Interviewer: How does a binder grip a site made largely of strands and loops, where backbone groups need hydrogen bonds and greasy side chains sit beside charged ones? That is the problem posed by a bacterial ZmpA/ZmpB/ZmpC family metallo-endopeptidase-related protein.

The target sequence is: TLDGLNDSYAFSISNLKAPLFFNLGGKVQNLDIKNASLNTSSKNPLATIAINANGATITNVAVEASIKGPQNVSGLVHSATNSTIKDVSFKGSIEVTGTDASLTGGILGNGTMASVGNAKVDATITLPGTENQVAGGIVGRTMLVYDVPG

The starting 66-residue minibinder is: MEEEVVFKSGSRLYFKVKRLSPNTVKVTAELKGEVRGFSMVIQLPSPNKLKVIVRDEDEEFEFEEN

Modelled complex:
Amino acid sequence: TLDGLNDSYAFSISNLKAPLFFNLGGKVQNLDIKNASLNTSSKNPLATIAINANGATITNVAVEASIKGPQNVSGLVHSATNSTIKDVSFKGSIEVTGTDASLTGGILGNGTMASVGNAKVDATITLPGTENQVAGGIVGRTMLVYDVPG
Amino acid sequence: MEEEVVFKSGSRLYFKVKRLSPNTVKVTAELKGEVRGFSMVIQLPSPNKLKVIVRDEDEEFEFEEN
């Protein structure tokens, strides 16, 4: 068996420069992301673990990162559908560089039928001064039973 | 004088947002337990305003600093 539990080794990825997954439909667990630095000039979304999670489970994941882009940048996941995100943390910085409408979450930018639990955020967040930019401390937007038009 | 919003809901939710500069906030947040339909929205509508909206399945709170 390949069983890392008998080692003192914790699985980690250092110096990540791009999202791990564009689309995630499975499980990511027991992972430390250290010293990640994601920086783009494109208006495409940016996040450390997944841009889109659909039917996914993310558990016991800790992220230290600097994330910088023109819009729609989030700590771990940009958009999650029918997914569970639990026992997670983000520490570092999230910097929106553009002035267009932007949605940011410390953990998750946009959730549809998504659960978030046991989450911690300790981050600086920069929004360049337009009224159409919002940041969630943990989750930026949910689209579930209590959707509010605005 | 520093602008700061702190929201607590028992031992389950802690949320602190402190303005560091006109465009930058420091966010310290912890959610214990699992929820769906939860959001904590931060907006910087102007250099002198910090707006925070916290919503869960049952309640909505809005905080604004001028």

Designer: All structures and binding effects here come from computational prediction, not laboratory measurement. The binder's third strand pairs with the target's backbone, supported by its fourth and fifth. Each trial is compared with the incumbent, the best design so far.

Interviewer: Trial 1 makes the binder swaps T24F, A29D and I42F. What do the old residues touch?

Designer: On the third strand, T24 hydrogen-bonds to target T126, while A29 pairs with V121, backbone to backbone, and rests against I138. Fifth-strand I42 pairs with target A135. The variant comes out far behind in the prediction, with no reliable placement. Burying aspartate beside I138 may contribute.

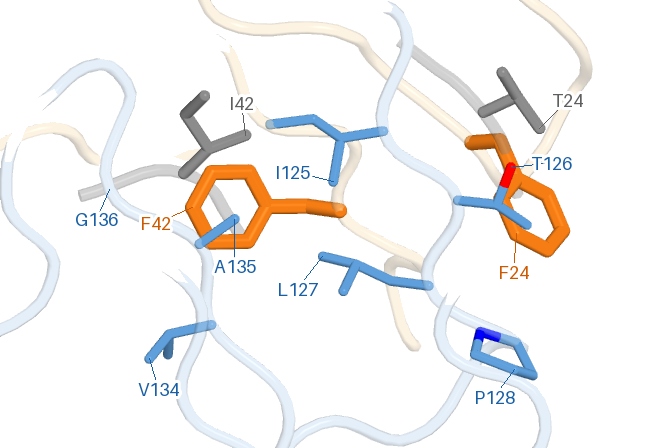
I42F and T24F overlaid near target A135 and T126, with old side chains gray, new ones orange and target residues blue. Throughout, dashed lines are the polar contacts of just the one model drawn; some don't hold up in repeat predictions, and the text doesn't count them.

Interviewer: What about F15D, G33R and I42M?

Designer: Second-strand F15 contacts target G137, loop residue G33 hydrogen-bonds to N118, and I42 pairs with A135. Predicted affinity is lower. Methionine keeps its pairing, but D15 and R33 only graze the target, so lost packing and loop bonds probably matter.

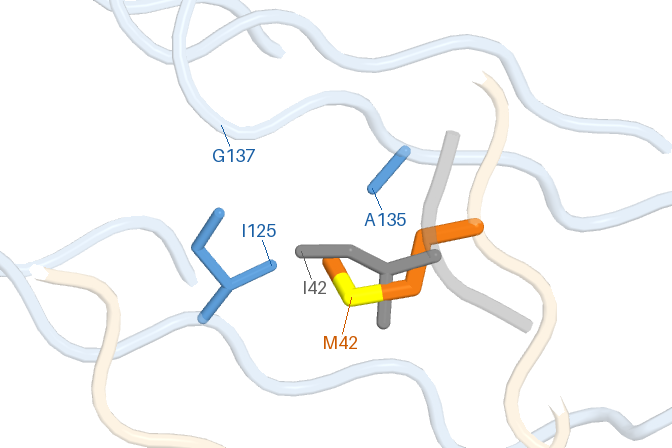
I42M beside target I125, A135 and G137.

Interviewer: And N23M, T28W and I42T?

Designer: Loop residue N23 pairs with target L127 and touches P128, T28 skims V121 and D122, and I42 pairs with A135. The predicted effect is strongly negative. No dependable complex emerges, so contacts cannot explain why.

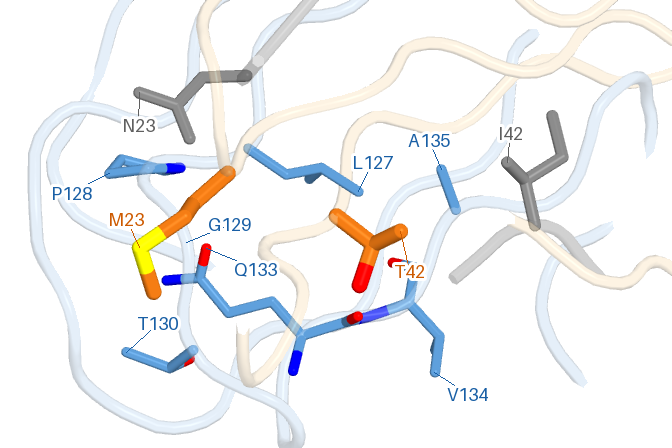
I42T and N23M overlaid near target A135 and L127.

Interviewer: How do E30D, E34D and E57S fare?

Designer: E30 lies against target K120, E34 meets S115 and G117, and E57 brushes Y146. These swaps are expected to reduce affinity greatly, and the arrangement becomes uncertain. Aspartate keeps the charge but may be too short to pack as glutamate does.

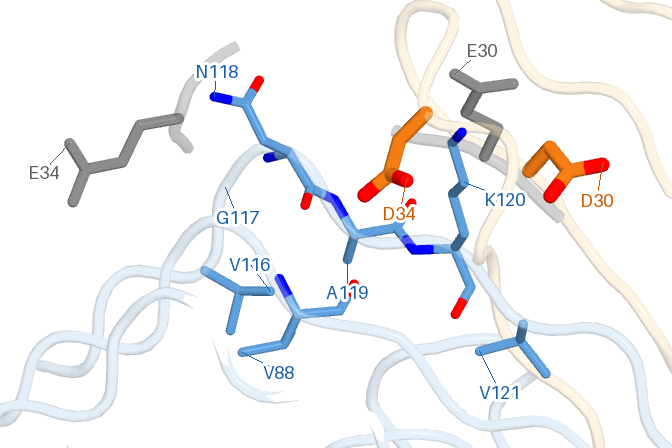
E34D and E30D overlaid near target G117 and K120.

Interviewer: Trial 5 brings N23A, T24L and K26N.

Designer: N23 contacts target L127 and P128, T24 hydrogen-bonds to T126, and K26 forms a salt bridge with D122. This variant is predicted to bind far more tightly and becomes the incumbent.

A23 keeps the backbone bond, L24 packs against target T126, and binder V25 gains packing against I125. The salt bridge disappears, as does some packing by binder R36, M40 and Q43. Leucine may seat the strand better by covering the methyl group of T126, though no swap is isolated.

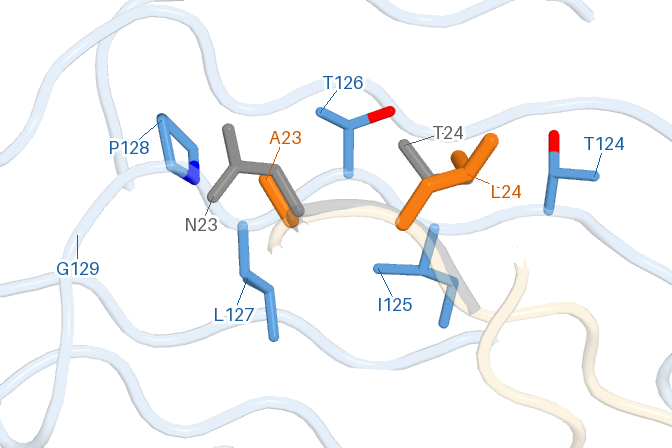
N23A and T24L beside target T126 and L127.

Interviewer: What happens with P22K, A23N and N26K?

Designer: Loop residue P22 has no lasting contact, A23 pairs with target L127, and N26 grazes A123 and T124. Predicted affinity is higher, and all three swaps carry forward. K26 regains the bridge to target D122, N23 keeps the pairing, and binder L44 gains a backbone bond to Q133. The restored charge pair plausibly helps, while contacts suggest no role for K22.

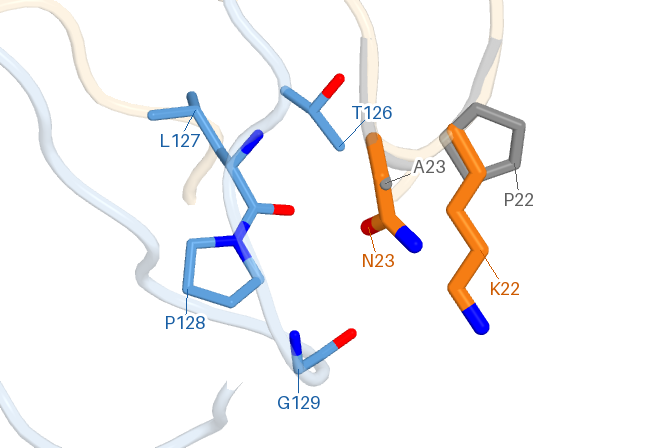
A23N and P22K near target L127 and P128.

Interviewer: Next are V25D, G33S and L44V.

Designer: V25 pairs with and packs against target I125, G33 bonds to N118, and fifth-strand L44 contacts L127 and Q133. The design is predicted to bind much more weakly, with no trustworthy pose. Aspartate probably suits neither the strand nor its greasy neighbor.

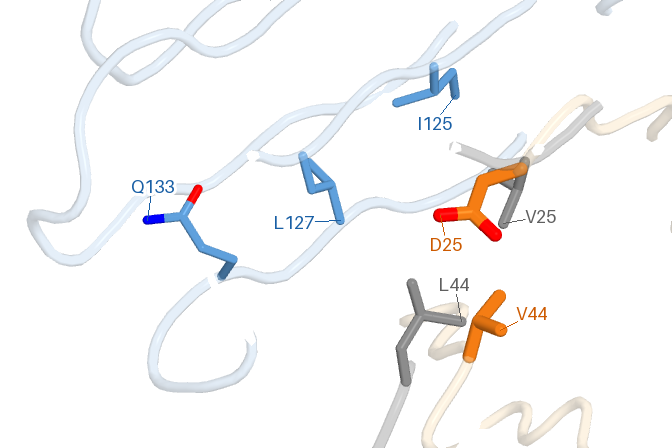
V25D and L44V with target I125, L127 and Q133.

Interviewer: What of E30D, R36E and G37T?

Designer: E30 leans on target K120, while R36 and G37 lightly touch the region around A114. The variant falls far behind in the prediction, its placement unresolved. Shortening E30 or losing glycine's flexibility in the loop could be responsible.

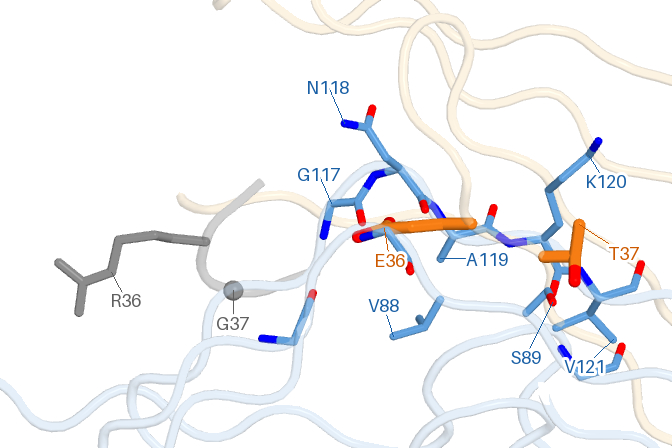
R36E and G37T overlaid near target V88, N118 and K120.

Interviewer: And K26N, V35W and I42M?

Designer: K26 bridges to target D122, fourth-strand V35 pairs with V116, and I42 contacts A135 and G137. Predicted affinity is much lower. W35 and M42 stay paired, and N26 bonds to the backbone of target A123. The salt bridge goes, however, along with binder V27's packing and L44's backbone bond. Those losses may add up, since N26 also appears in trial 5's gain.

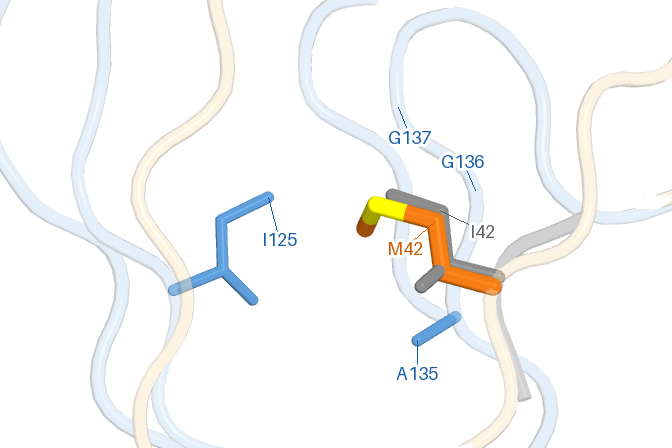
I42M with target A135, G136 and G137.

Interviewer: Trial 10 combines T28S, E30D and G37A.

Designer: T28 skims target V121 and D122, E30 meets K120, and G37 brushes A114, T142 and L144. The predicted effect is sharply negative, without a credible pose. Suspicion of E30D grows, although it never appears alone.

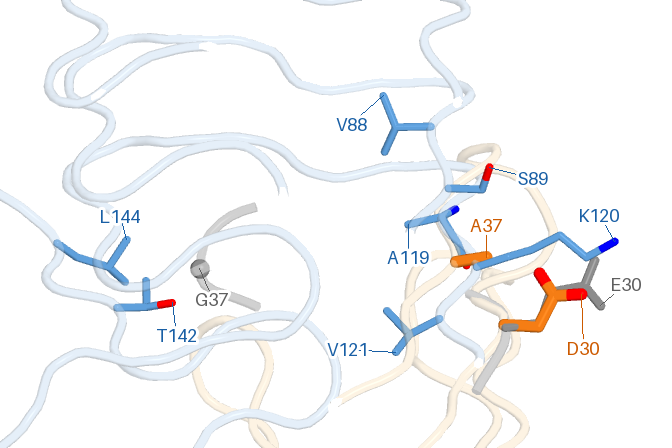
G37A and E30D overlaid near target T142 and K120.

Interviewer: How about V27L, L31G and E34R?

Designer: V27 packs against target I125, L31 against V116, and E34 against S115 and G117. The set is expected to reduce affinity substantially and yields no convincing complex. Glycine removes a hydrophobic side chain and may loosen the pairing with target N118 and A119.

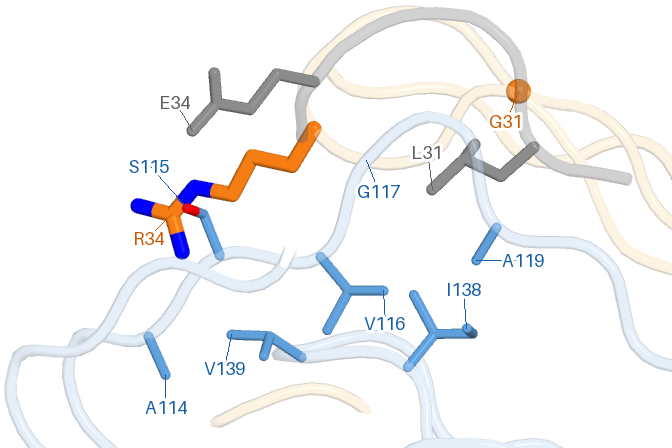
E34R and L31G with target S115, V116 and G117.

Interviewer: What do V25I, T28I and A29L do?

Designer: V25 sits against target I125, T28 grazes V121 and D122, and A29 contacts V121 and I138. The variant comes out behind in the prediction. The strand stays paired and L29 adds packing against target V121 and G137, but binder F38 loses its bond to T142. Extra bulk may displace that loop.

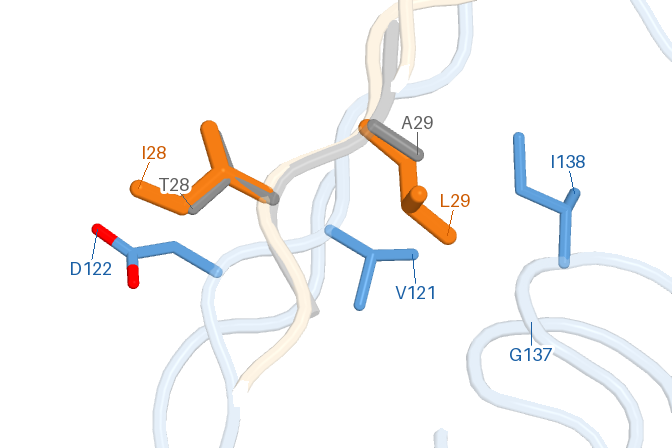
A29L and T28I beside target V121, D122 and I138.

Interviewer: Consider E30L, L31K and L44I.

Designer: E30 rests on target K120, L31 on V116, and L44 on L127. Predicted affinity is far lower, and the new contacts are uncertain. Removing an acid near lysine while putting a charge beside valine likely mismatches both surfaces.

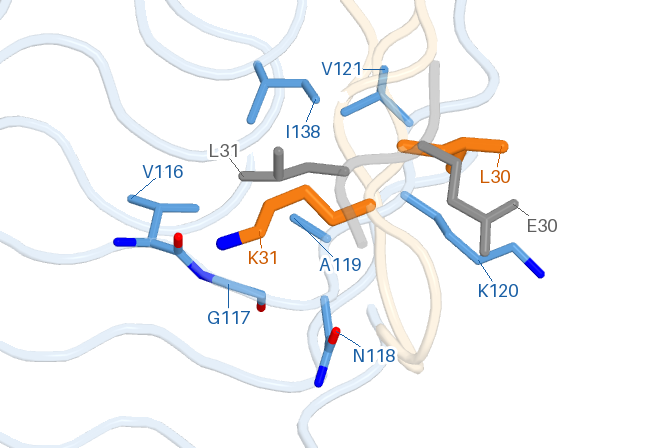
L31K and E30L overlaid near target V116 and K120.

Interviewer: And L24T, K26H and L44M?

Designer: L24 covers target T126, K26 bridges to D122, and L44 contacts L127 and Q133. This design is predicted to bind far more weakly. T24 and H26 hydrogen-bond to the same partners, M44's backbone bond shifts to target T130, and binder V25 loses its packing. Hydrogen bonds may be poor substitutes here for nonpolar contact and a full charge.

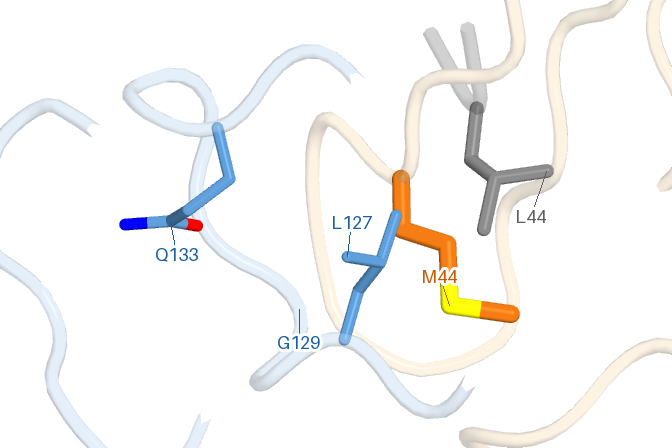
L44M beside target L127, G129 and Q133.

Interviewer: What follows from L24T, T28R and P45V?

Designer: L24 lies on target T126, T28 skims V121 and D122, and loop residue P45 brushes E131 and N132. The predicted effect is heavily negative, with no reliable arrangement. Losing leucine is again a plausible cause.

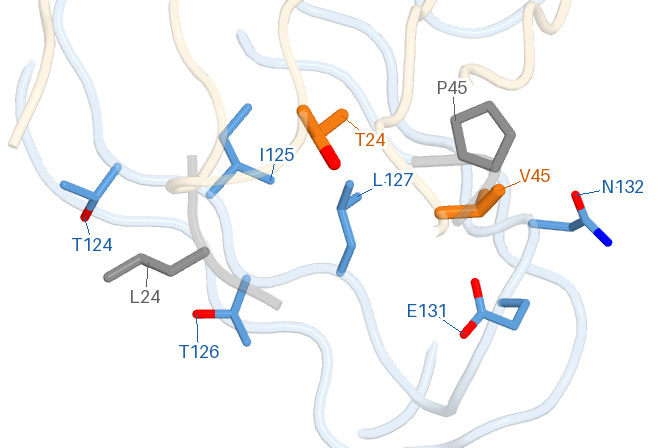
L24T and P45V overlaid near target T126 and E131.

Interviewer: How do V25R, V27F and R36T fare?

Designer: Both valines pack against target I125, while R36 grazes M113 through S115. The variant comes out far behind in the prediction and cannot be placed with confidence. Charge and bulk may disrupt the fit around I125.

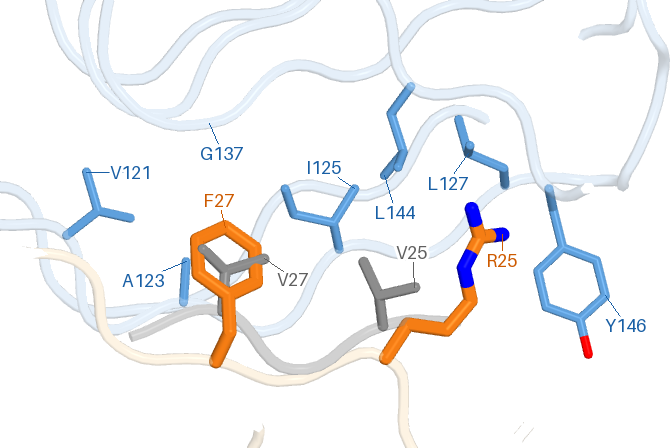
V25R and V27F with target A123, I125 and L127.

Interviewer: Which design is best overall?

Designer: The incumbent from trial 6, whose predicted affinity is far higher than the start's. Its net swaps are just P22K and T24L.

Its sequence is: MEEEVVFKSGSRLYFKVKRLSKNLVKVTAELKGEVRGFSMVIQLPSPNKLKVIVRDEDEEFEFEEN

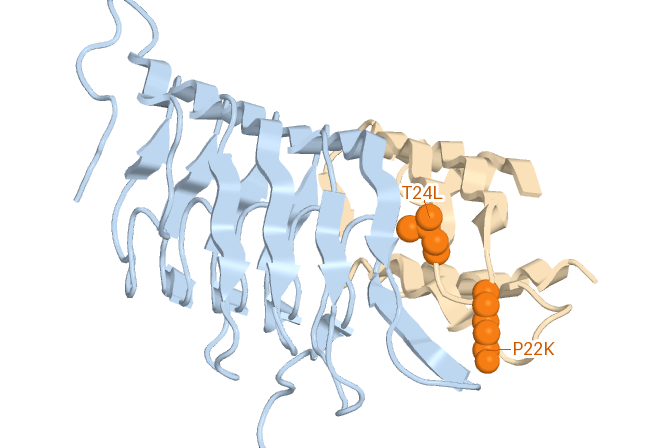
The whole complex, with the target pale blue, the binder pale orange, and P22K and T24L as orange spheres.

Interviewer: What does this target want from a binder?

Designer: The predictions favor backbone pairing from binder positions 23 to 35 along target L127 back to V116, with M40, I42 and L44 pairing along V139 back to Q133. Since swaps come in groups, side-chain preferences are inferences. They point to leucine at 24 against target T126, valines at 25 and 27 around I125, a small residue at 29 by I138, and leucines at 31 and 44 against V116 and L127. Lysine at 26 complements target D122, glutamate at 30 suits K120, and glycine fits the loop at 33. The predictions discourage charge at hydrophobic contacts, extra bulk along the paired strands, and shortening the binder's E30.